# Talking Through Substitutions on an Antibody Fv Against a Bacterial Transcriptional Regulator

The target is a transcriptional regulator from Paenibacillaceae, and the sequence shown may be one domain of it: MTVILKPGVLDNLRNDMKMNDQEFSEFIGVSRSQLWRAKLPAVDKRFSLGKDFIAKVLAAFPNRTFEDIFFLDKVSHVCDKEISA

The starting binder is an antibody Fv, heavy chain then light chain, each numbered sequentially from its first residue: VH: QVQLVQSGAEVRKPGASVKVSCKASGDGFRYTIISWVRQAPGQGLEWMGGILILADVKNYAQAFQGRVTITANESTSTAYMELSSLRSEDTAIYYCARHDLEGRQFEYWGAGTLVTVSS VL: DIQMTQSPSTLSASIGDRVTITCRASEGINNYLAWYQQKPGKAPKLLIYKASTLQSGAPSRFSGSGSGTDFTLTISSLQPDDFATYYCQQGKTRIYTFGGGTKLEIK

Here is the predicted structure of the unmutated complex.
């Protein structure tokens, strides 16, 4: 199982707050690099989204649930592409 | 099958603390939220707080902020609730309840733990 | 915290009656509303979630409706087994809240 970001949700939150990526990463308490890695496709070798990132995002948005921001992906994207081909 | 097994009844004096456990059977504990809900005699259900297991994220109802501590141990699939500075009005049945991620409702409940606070 | 106001607090009805119980949220909760049945000495049991989806194993005489702030639970034909207290619960936020409950008594 892999936790991934719901498409566009964090970007919409950033836009609503009128922040650039640097300001937004500072608000959440993560590095710009960590924010960028979390947004990559799960199949990208550089993808990284851990429990510390999840905890910091949820702390920054106390009125949002895990299900509002994140998606629990139960199937490997690499395996899915190869199987369906 | 998911079962939530709670620790046994407790008796405490005012000012003490109590810690109740909730052991989950079955797979998937990591991908759940475990909540604690209490019910005083003749009263309604009162959500106290919960924990998102996978990220150790805790949330508490305003009424219990500062008095309740919720923790979990993934290796034993057990959640804990500790209530401090006990008062007689804390006498209640304390339930643990679980919902899987992707849900927003409590599908599974423990049988409850009676905590009695008396002098 | 989102307040859930449930009415009536006590309801008396006869077997075969159609019964409705209402629940109002202090702010919009979309359809993230669940209904529970609780019998004396037992843990609550989930009946309905997402406002209107019947839980597997729950009797078909139970139905839910509503969205936003106003919700209802309906029992189409009251049976003896339906003596219980019913609670609504919002799941919109990480701070879950329950309604005050409706005790259903049979005349």
């Amino acid at each position: 199982m892999t936790v991934i970001l719901k498409p566009g949700v964090l970007d919409n939150l950033r836009n609503d707050m009128k922040m650039n990526d640097q300001e937004f990463s500072e608000f959440i308490g993560v590095s710009r690099s960590q924010l960028w890695r979390a947004k990559l496709p799960a199949v990208d070798k550089r993808f990284s989204l851990g429990k510390d990132f999840i905890a910091k995002v949820l702390a920054a948005f106390p009125n949002r649930t895990f299900e509002d921001i994140f998606f629990l992906d139960k199937v490997s994207h690499v395996c899915d592409k190869e199987i369906s081909a | 099958q998911v079962q939530l097994v709670q620790s046994g009844a407790e008796v405490r004096k005012p000012g003490a603390s109590v810690k109740v456990s909730c052991k989950a059977s079955g797979d998937g504990f990591r991908y759940t939220i475990i909540s604690w809900v209490r019910q005083a005699p003749g009263q309604g259900l009162e959500w106290m707080g919960g924990i998102l297991i996978l990220a150790d994220v805790k949330n508490y109802a305003q009424a219990f902020q500062g008095r309740v501590t919720i923790t979990a141990n993934e290796s034993t699939s057990t959640a804990y609730m500790e209530l401090s500075s006990l008062r007689s009005e804390d006498t209640a049945i304390y339930y643990c309840a679980r919902h899987d991620l992707e849900g927003r409702q409590f599908e599974y409940w423990g049988a409850g733990t009676l905590v009695t606070v008396s002098s | 915290d989102i307040q859930m106001t449930q009415s009536p607090s006590t309801l008396s009805a006869s077997i075969g009656d159609r019964v409705t119980i209402t629940c109002r949220a202090s702010e919009g909760i979309n359809n993230y509303l669940a209904w529970y049945q609780q019998k004396p000495g037992k843990a609550p049991k989930l009946l309905i979630y997402k406002a209107s989806t019947l839980q597997s194993g729950a009797p078909s005489r139970f139905s839910g409706s509503g969205s936003g702030t106003d919700f209802t639970l309906t029992i189409s034909s009251l049976q003896p087994d339906d003596f219980a207290t019913y609670y609504c619960q919002q799941g919109k936020t990480r701070i879950y809240t329950f309604g005050g409950g409706t005790k259903l008594e049979i005349k």

Every structure and every binding outcome I describe here is computed; none has been measured.

## Trial 1: light-chain K92A

Our first substitution is K92A, in the third CDR loop of the light chain. Swapping it in is predicted to leave a stronger binder of the target, so K92A joins the template, the best design so far. The contacts don't tell us why. K92 only grazes the target's T65, and the much smaller, uncharged A92 does the same.

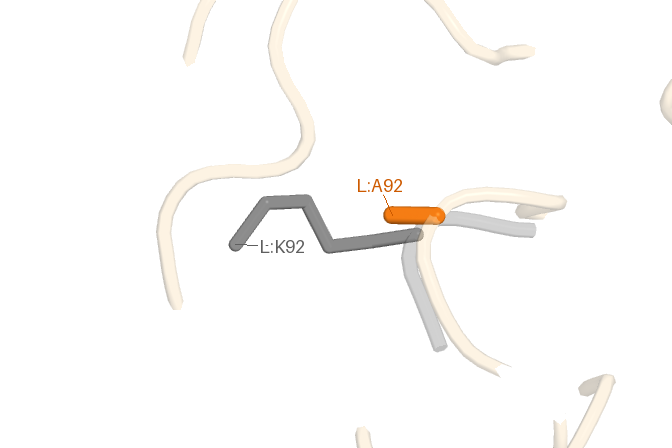
Close-up of light-chain K92A, with the old side chain in gray and the new one in orange; target residues are blue in these views, but none is close enough to be drawn here. Only one of the repeated predictions is pictured each time, with dashes for its possible hydrogen bonds; the description keeps to bonds found in a majority of the models.

## Trial 2: heavy-chain L101N

Now to the third heavy-chain CDR, and L101N. By the model's reckoning, this variant is a far weaker binder than the template, which stays as it is. L101 packs against the target's F66, while N101 finds no steady partner. Nearby, heavy-chain E102 also loses a salt bridge with the target's K74. A likely reason is that a polar amide is a poor substitute for a greasy side chain against an aromatic ring.

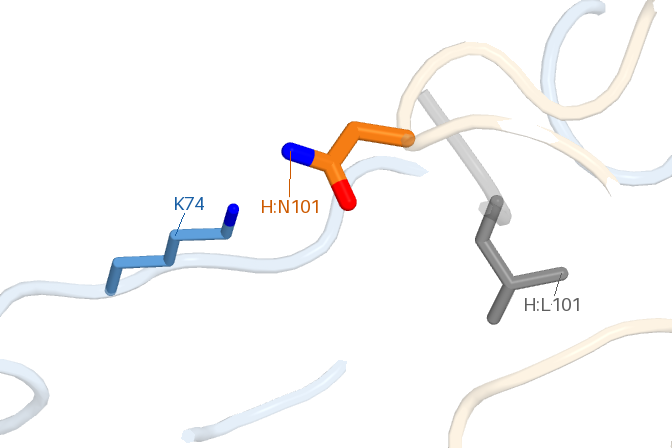
Close-up of heavy-chain L101N, with the old binder laid onto the new pose and the target's K74 drawn.

## Trial 3: heavy-chain L101R and light-chain R94K

Two substitutions go in together: L101R in the heavy chain's third CDR, and R94K in the light chain's third CDR. If this pair is tested, it should come out far behind the template, which is kept. In the template, L101 packs on F66, and the R94 side chain hydrogen-bonds to the target backbone at L58, P62 and R64 while packing on L58, P62 and T65. For the variant, the model can't settle on a trustworthy placement, so there are no new contacts to read. Putting a charge where L101 meets F66 may be part of the trouble, but the pair doesn't divide the blame.

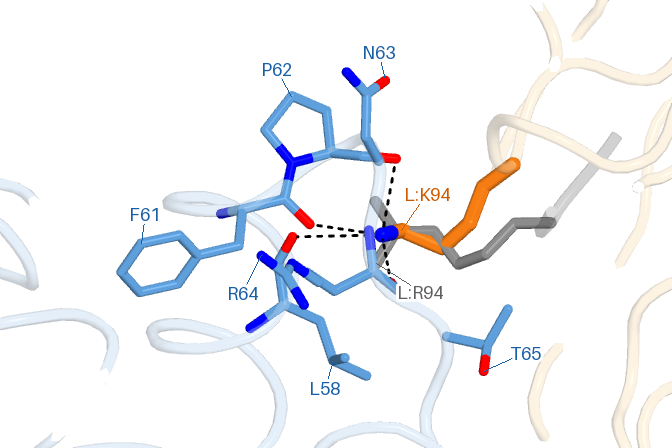
Close-up of light-chain R94K, with the target's L58, F61, P62, N63, R64 and T65.

## Trial 4: heavy-chain D100E and light-chain N30D

Here we have D100E in the heavy chain's third CDR and N30D in the light chain's first. Given both, the model expects improved binding, and both enter the template. Neither new side chain holds a steady contact: D100 only brushed the target's E67, and N30 touched nothing steadily.

The changes are next door. Heavy-chain E102 gives up its salt bridge with K74, and its side chain now hydrogen-bonds to the backbone of L72. The backbone of G103 hydrogen-bonds to E67, and R104 packs on T65. The gain may come from this resettled loop, though we can't say which substitution prompts it.

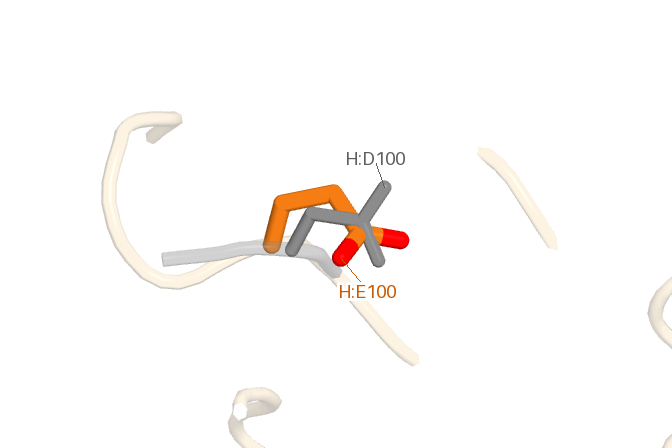
Close-up of heavy-chain D100E, with no target residue close enough to be drawn.

## Trial 5: heavy-chain A55F and light-chain G91Y

Next come A55F, in the heavy chain's second CDR, and G91Y, in the light chain's third. The predicted change in binding is a large decrease, and the template stands. That may surprise you, because F55 touches more than A55 did: A55 packs on the target's I54 and A55, and F55 adds K51, L58 and F66.

But look at the neighbors. Heavy-chain Y31 loses L72, L52 loses F66, and E102 ends up close to E67, a like charge. The bulky ring probably wins its contacts at its neighbors' expense. Light-chain Y91 merely grazes T65, as G91 did, but its share in the loss remains open.

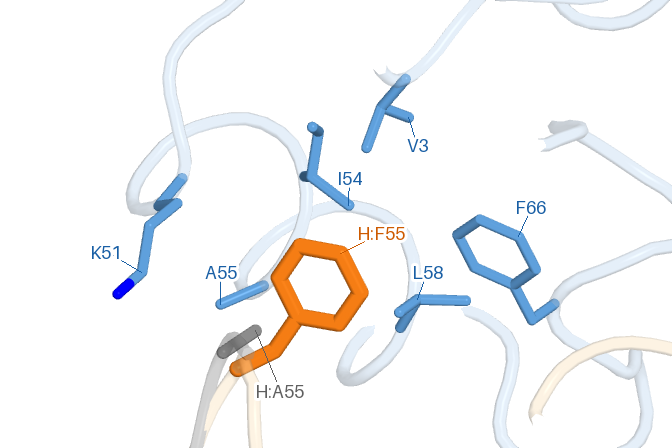
Close-up of heavy-chain A55F, with the target's V3, K51, I54, A55, L58 and F66.

## Trial 6: heavy-chain R104T and light-chain T93V

This pair is R104T in the heavy chain's third CDR and T93V in the light chain's third. For this variant, the predicted strength of binding shrinks, so the template is unchanged. R104 hydrogen-bonds to T65, packs on it, and forms salt bridges with E67 and D68. T104 is short and uncharged, and only skims T65 and E67.

On the light chain, V93 packs on N63, and K50 picks up a salt bridge with E67. Those gains don't appear to make up for the lost arginine charge, although two substitutions are in play.

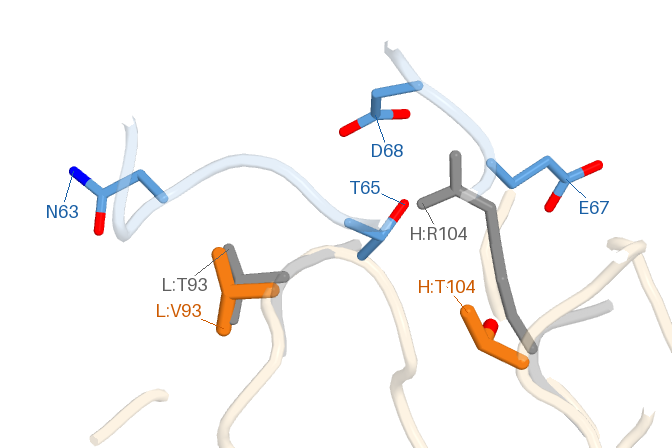
Close-up of heavy-chain R104T and light-chain T93V, with the target's N63, T65, E67 and D68.

## Trial 7: heavy-chain I33T and light-chain R94Q

We turn to I33T, in the heavy chain's first CDR, with R94Q, in the light chain's third. Swapping in both is predicted to leave a stronger binder, and both become part of the template. Residue 33 has no steady target contact before or after.

Q94 keeps the side-chain hydrogen bonds to the backbone of L58, F61 and R64, and still packs on P62, though it drops the packing on L58 and T65. Light-chain T93 now packs on N63, while the G103 backbone loses its bond to E67. One plausible benefit is that a neutral glutamine keeps the hydrogen bonds without placing a positive charge near the target's own R64. Still, I33T could be contributing too.

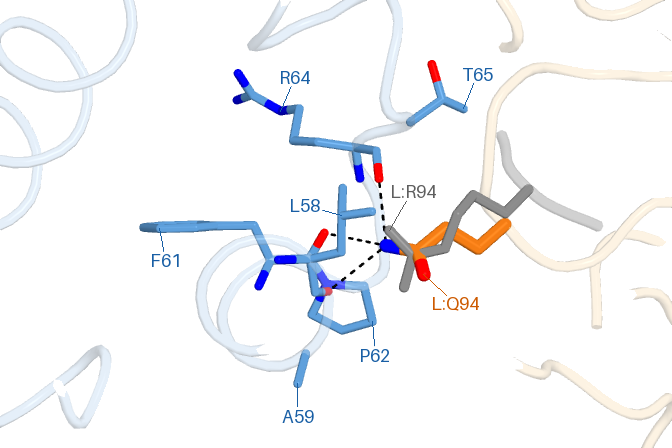
Close-up of light-chain R94Q, with the target's L58, A59, F61, P62, R64 and T65.

## Trial 8: heavy-chain L101V

Back to heavy-chain position 101, this time with L101V alone. By the model's reckoning, this variant is about as good a binder as the template, which we keep. V101 still packs on F66 and adds L72. Around it, L54 gains packing on I54 and F66, while L52 loses F66. The simplest reading is that valine, though smaller, preserves the greasy contact with F66.

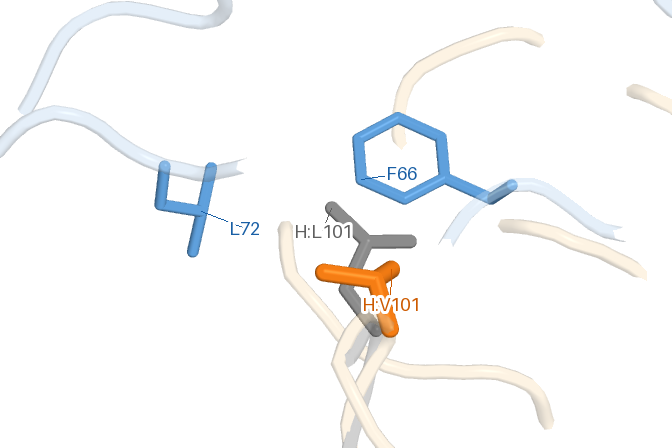
Close-up of heavy-chain L101V, with the target's F66 and L72.

## Trial 9: heavy-chain R104L

Now R104L, on its own, in the heavy chain's third CDR. If it is tested, it should come out behind the template, which stays put. R104's hydrogen bond and packing at T65 disappear, as do its salt bridges with E67 and D68, and L104 gains no steady contact in return. E102 also stops packing on F71. Leucine is roomy enough but carries no charge, which probably matters beside two acidic residues.

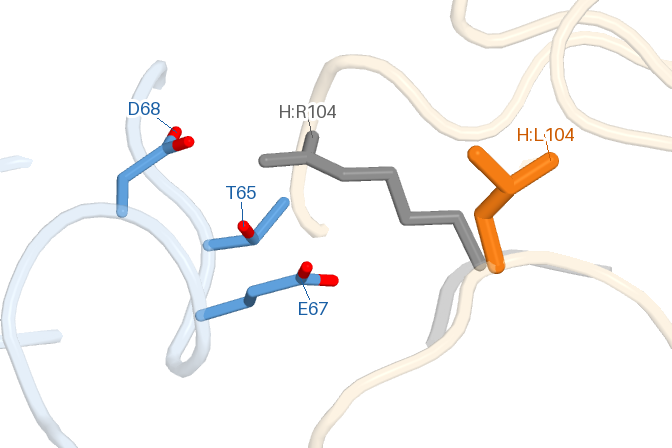
Close-up of heavy-chain R104L, with the target's T65, E67 and D68.

## Trial 10: heavy-chain R30E and heavy-chain E102L

Both substitutions are on the heavy chain: R30E in the first CDR and E102L in the third. Given the pair, the model expects diminished binding, and the template holds. Residue 30 makes no steady contact in either form.

E102 packs on F71 and L72, and its side chain hydrogen-bonds to the L72 backbone. L102 packs on F66, E67 and L72 but can't make that hydrogen bond. Its loss is a reasonable suspect, though R30E isn't cleared.

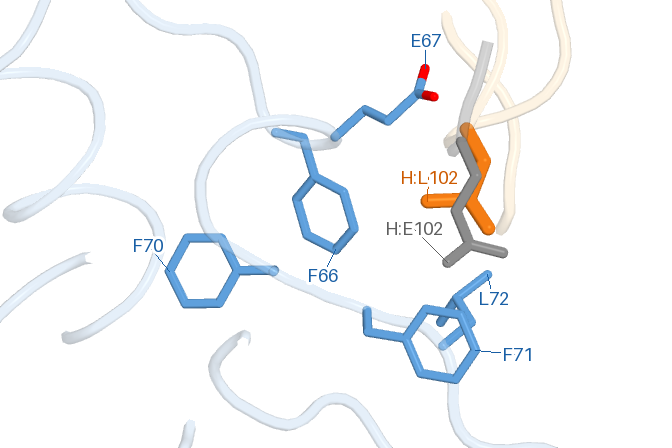
Close-up of heavy-chain E102L, with the target's F66, E67, F70, F71 and L72.

## Trial 11: heavy-chain L54Y and light-chain Q94W

Here L54Y, in the heavy chain's second CDR, is paired with Q94W, in the light chain's third. The predicted change in binding is a large decrease, leaving the template as it was. Y54 actually improves on L54's loose touches, packing on V3, K51 and I54, and V57 gains L58.

W94, however, loses all three backbone hydrogen bonds and the packing on P62, settling on T65 instead. R104 also loses its packing on T65. Tryptophan's bulk may not suit a spot where glutamine bonds to the backbone, but the pair leaves that unproven.

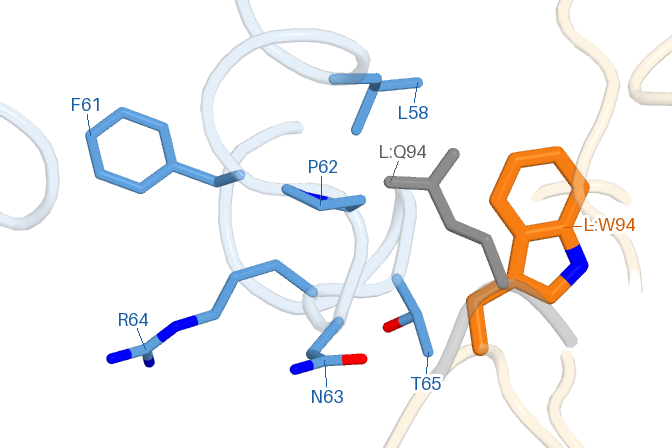
Close-up of light-chain Q94W, with the target's L58, F61, P62, N63, R64 and T65.

## Trial 12: light-chain Q94A

This time position 94 changes alone, with Q94A. For this variant, the predicted strength of binding shrinks, and the template remains. A94 only grazes P62, N63, R64 and T65, and the hydrogen bonds to L58, F61 and R64 are gone. R104 loses its packing on T65, while heavy-chain A55 and V57 gain packing on the target's A55 and L58. Alanine's side chain can't hydrogen-bond, which probably accounts for much of the loss.

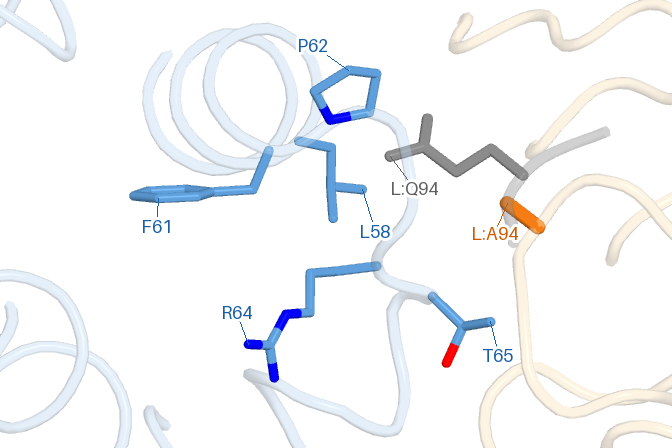
Close-up of light-chain Q94A, with the target's L58, F61, P62, R64 and T65.

## Trial 13: heavy-chain L101K

One more substitution at heavy-chain 101: L101K. Swapping it in is predicted to leave a far weaker binder, so the template stays. K101 abandons F66 and only brushes E67. E102 loses its contacts with F71 and L72, and its backbone now bonds to T65. L54 gains F66, and the R104 side chain bonds to the N63 backbone. A charged lysine is likely a poor fit for the greasy contact that L101 makes.

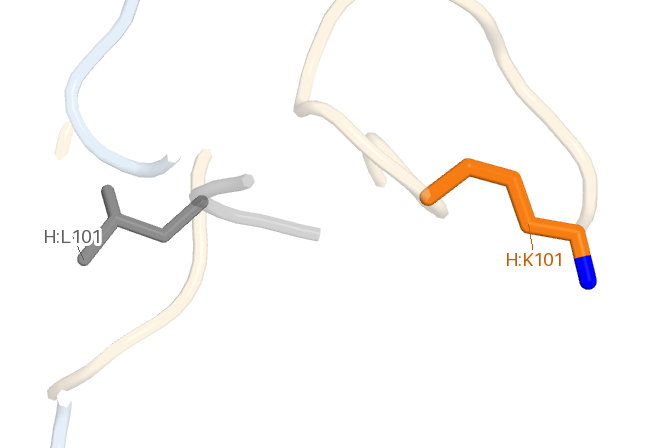
Close-up of heavy-chain L101K, with the old binder laid onto the new pose and no target residue close enough to be drawn.

## Trial 14: heavy-chain A55K and heavy-chain R104L

Both are heavy-chain substitutions: A55K in the second CDR and R104L in the third. By the model's reckoning, this variant is a far weaker binder than the template, which is retained. A55 packs on K51 and I54, and R104 bonds and packs at T65 and pairs with E67 and D68. No reliable pose emerges for the variant. R104L alone is predicted to cost less than this, so A55K probably adds harm, perhaps by bringing a second positive charge up to K51.

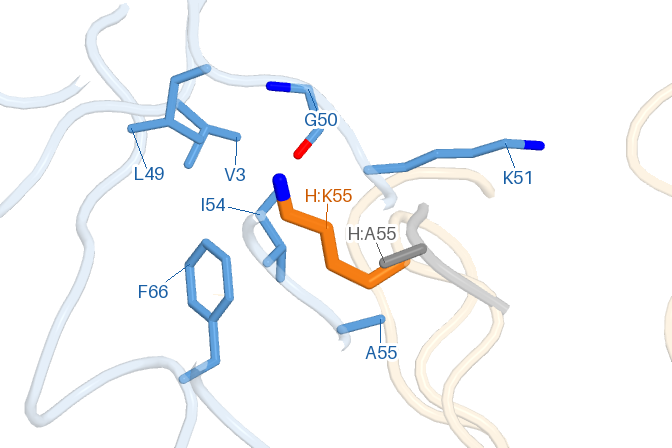
Close-up of heavy-chain A55K, with the variant laid onto the earlier design's pose and the target's V3, L49, G50, K51, I54, A55 and F66.

## Trial 15: heavy-chain L52K and heavy-chain L54W

Both L52K and L54W sit in the heavy chain's second CDR. If the pair is tested, it should come out far behind the template, which is unchanged. L52 packs on F66, and L54 lightly touches V3, K51 and I54. Again, the model offers no dependable pose. Exchanging L52's greasy contact for a charge is a likely problem, but L54W may share the blame.

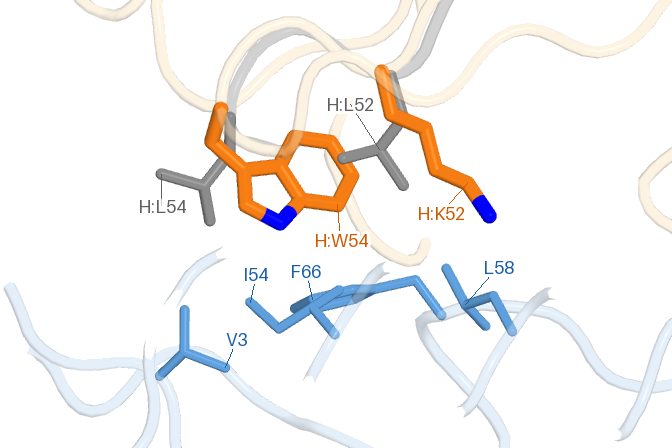
Close-up of heavy-chain L54W and L52K, with the variant laid onto the earlier design's pose and the target's V3, I54, L58 and F66.

## The overall best design

The best design is the template from trial 7, carrying heavy-chain D100E and I33T and light-chain K92A, N30D and R94Q. It is predicted to bind far more strongly than the start: VH: QVQLVQSGAEVRKPGASVKVSCKASGDGFRYTTISWVRQAPGQGLEWMGGILILADVKNYAQAFQGRVTITANESTSTAYMELSSLRSEDTAIYYCARHELEGRQFEYWGAGTLVTVSS VL: DIQMTQSPSTLSASIGDRVTITCRASEGIDNYLAWYQQKPGKAPKLLIYKASTLQSGAPSRFSGSGSGTDFTLTISSLQPDDFATYYCQQGATQIYTFGGGTKLEIK

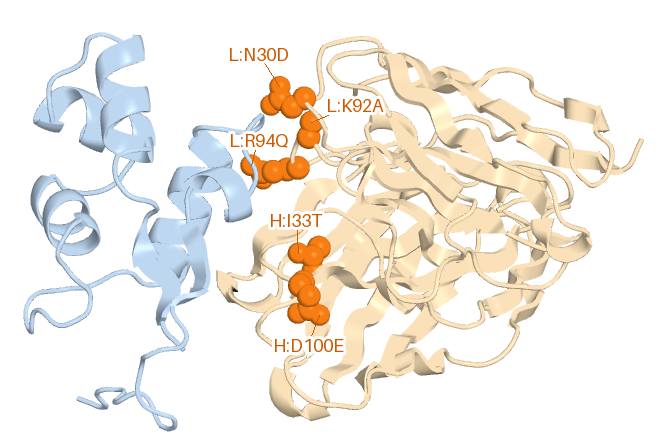
The whole final complex, with the target in pale blue, the binder in pale orange, and the side chains that differ from the start as orange spheres.

## What this target wants from a binder

The predictions favor a greasy heavy-chain surface against F66. At 101, leucine and valine come out about level, while asparagine and lysine are each far worse alone. At 52, leucine makes a similar contact, and lysine fails there, though only in a pair.

Next to that, keep the charge at heavy-chain 104. Arginine reaches T65, E67 and D68, and leucine alone costs predicted binding. Glutamate at 102 looks useful for its bond to the L72 backbone, but its only replacement was tried alongside R30E.

At heavy-chain 55, stay small: phenylalanine and lysine both accompany large predicted losses, each with a partner substitution. Bigger side chains at 54 also fare badly, again only in pairs.

On the light chain, position 94 wants a side chain that hydrogen-bonds to the target backbone without too much bulk. Glutamine does this in the best design, and alanine alone is worse. Tryptophan and lysine sit in far weaker pairs.

Finally, more contact isn't always better. A55F gains contacts and is still predicted to lose badly, while K92A is predicted to help with hardly any change in contact.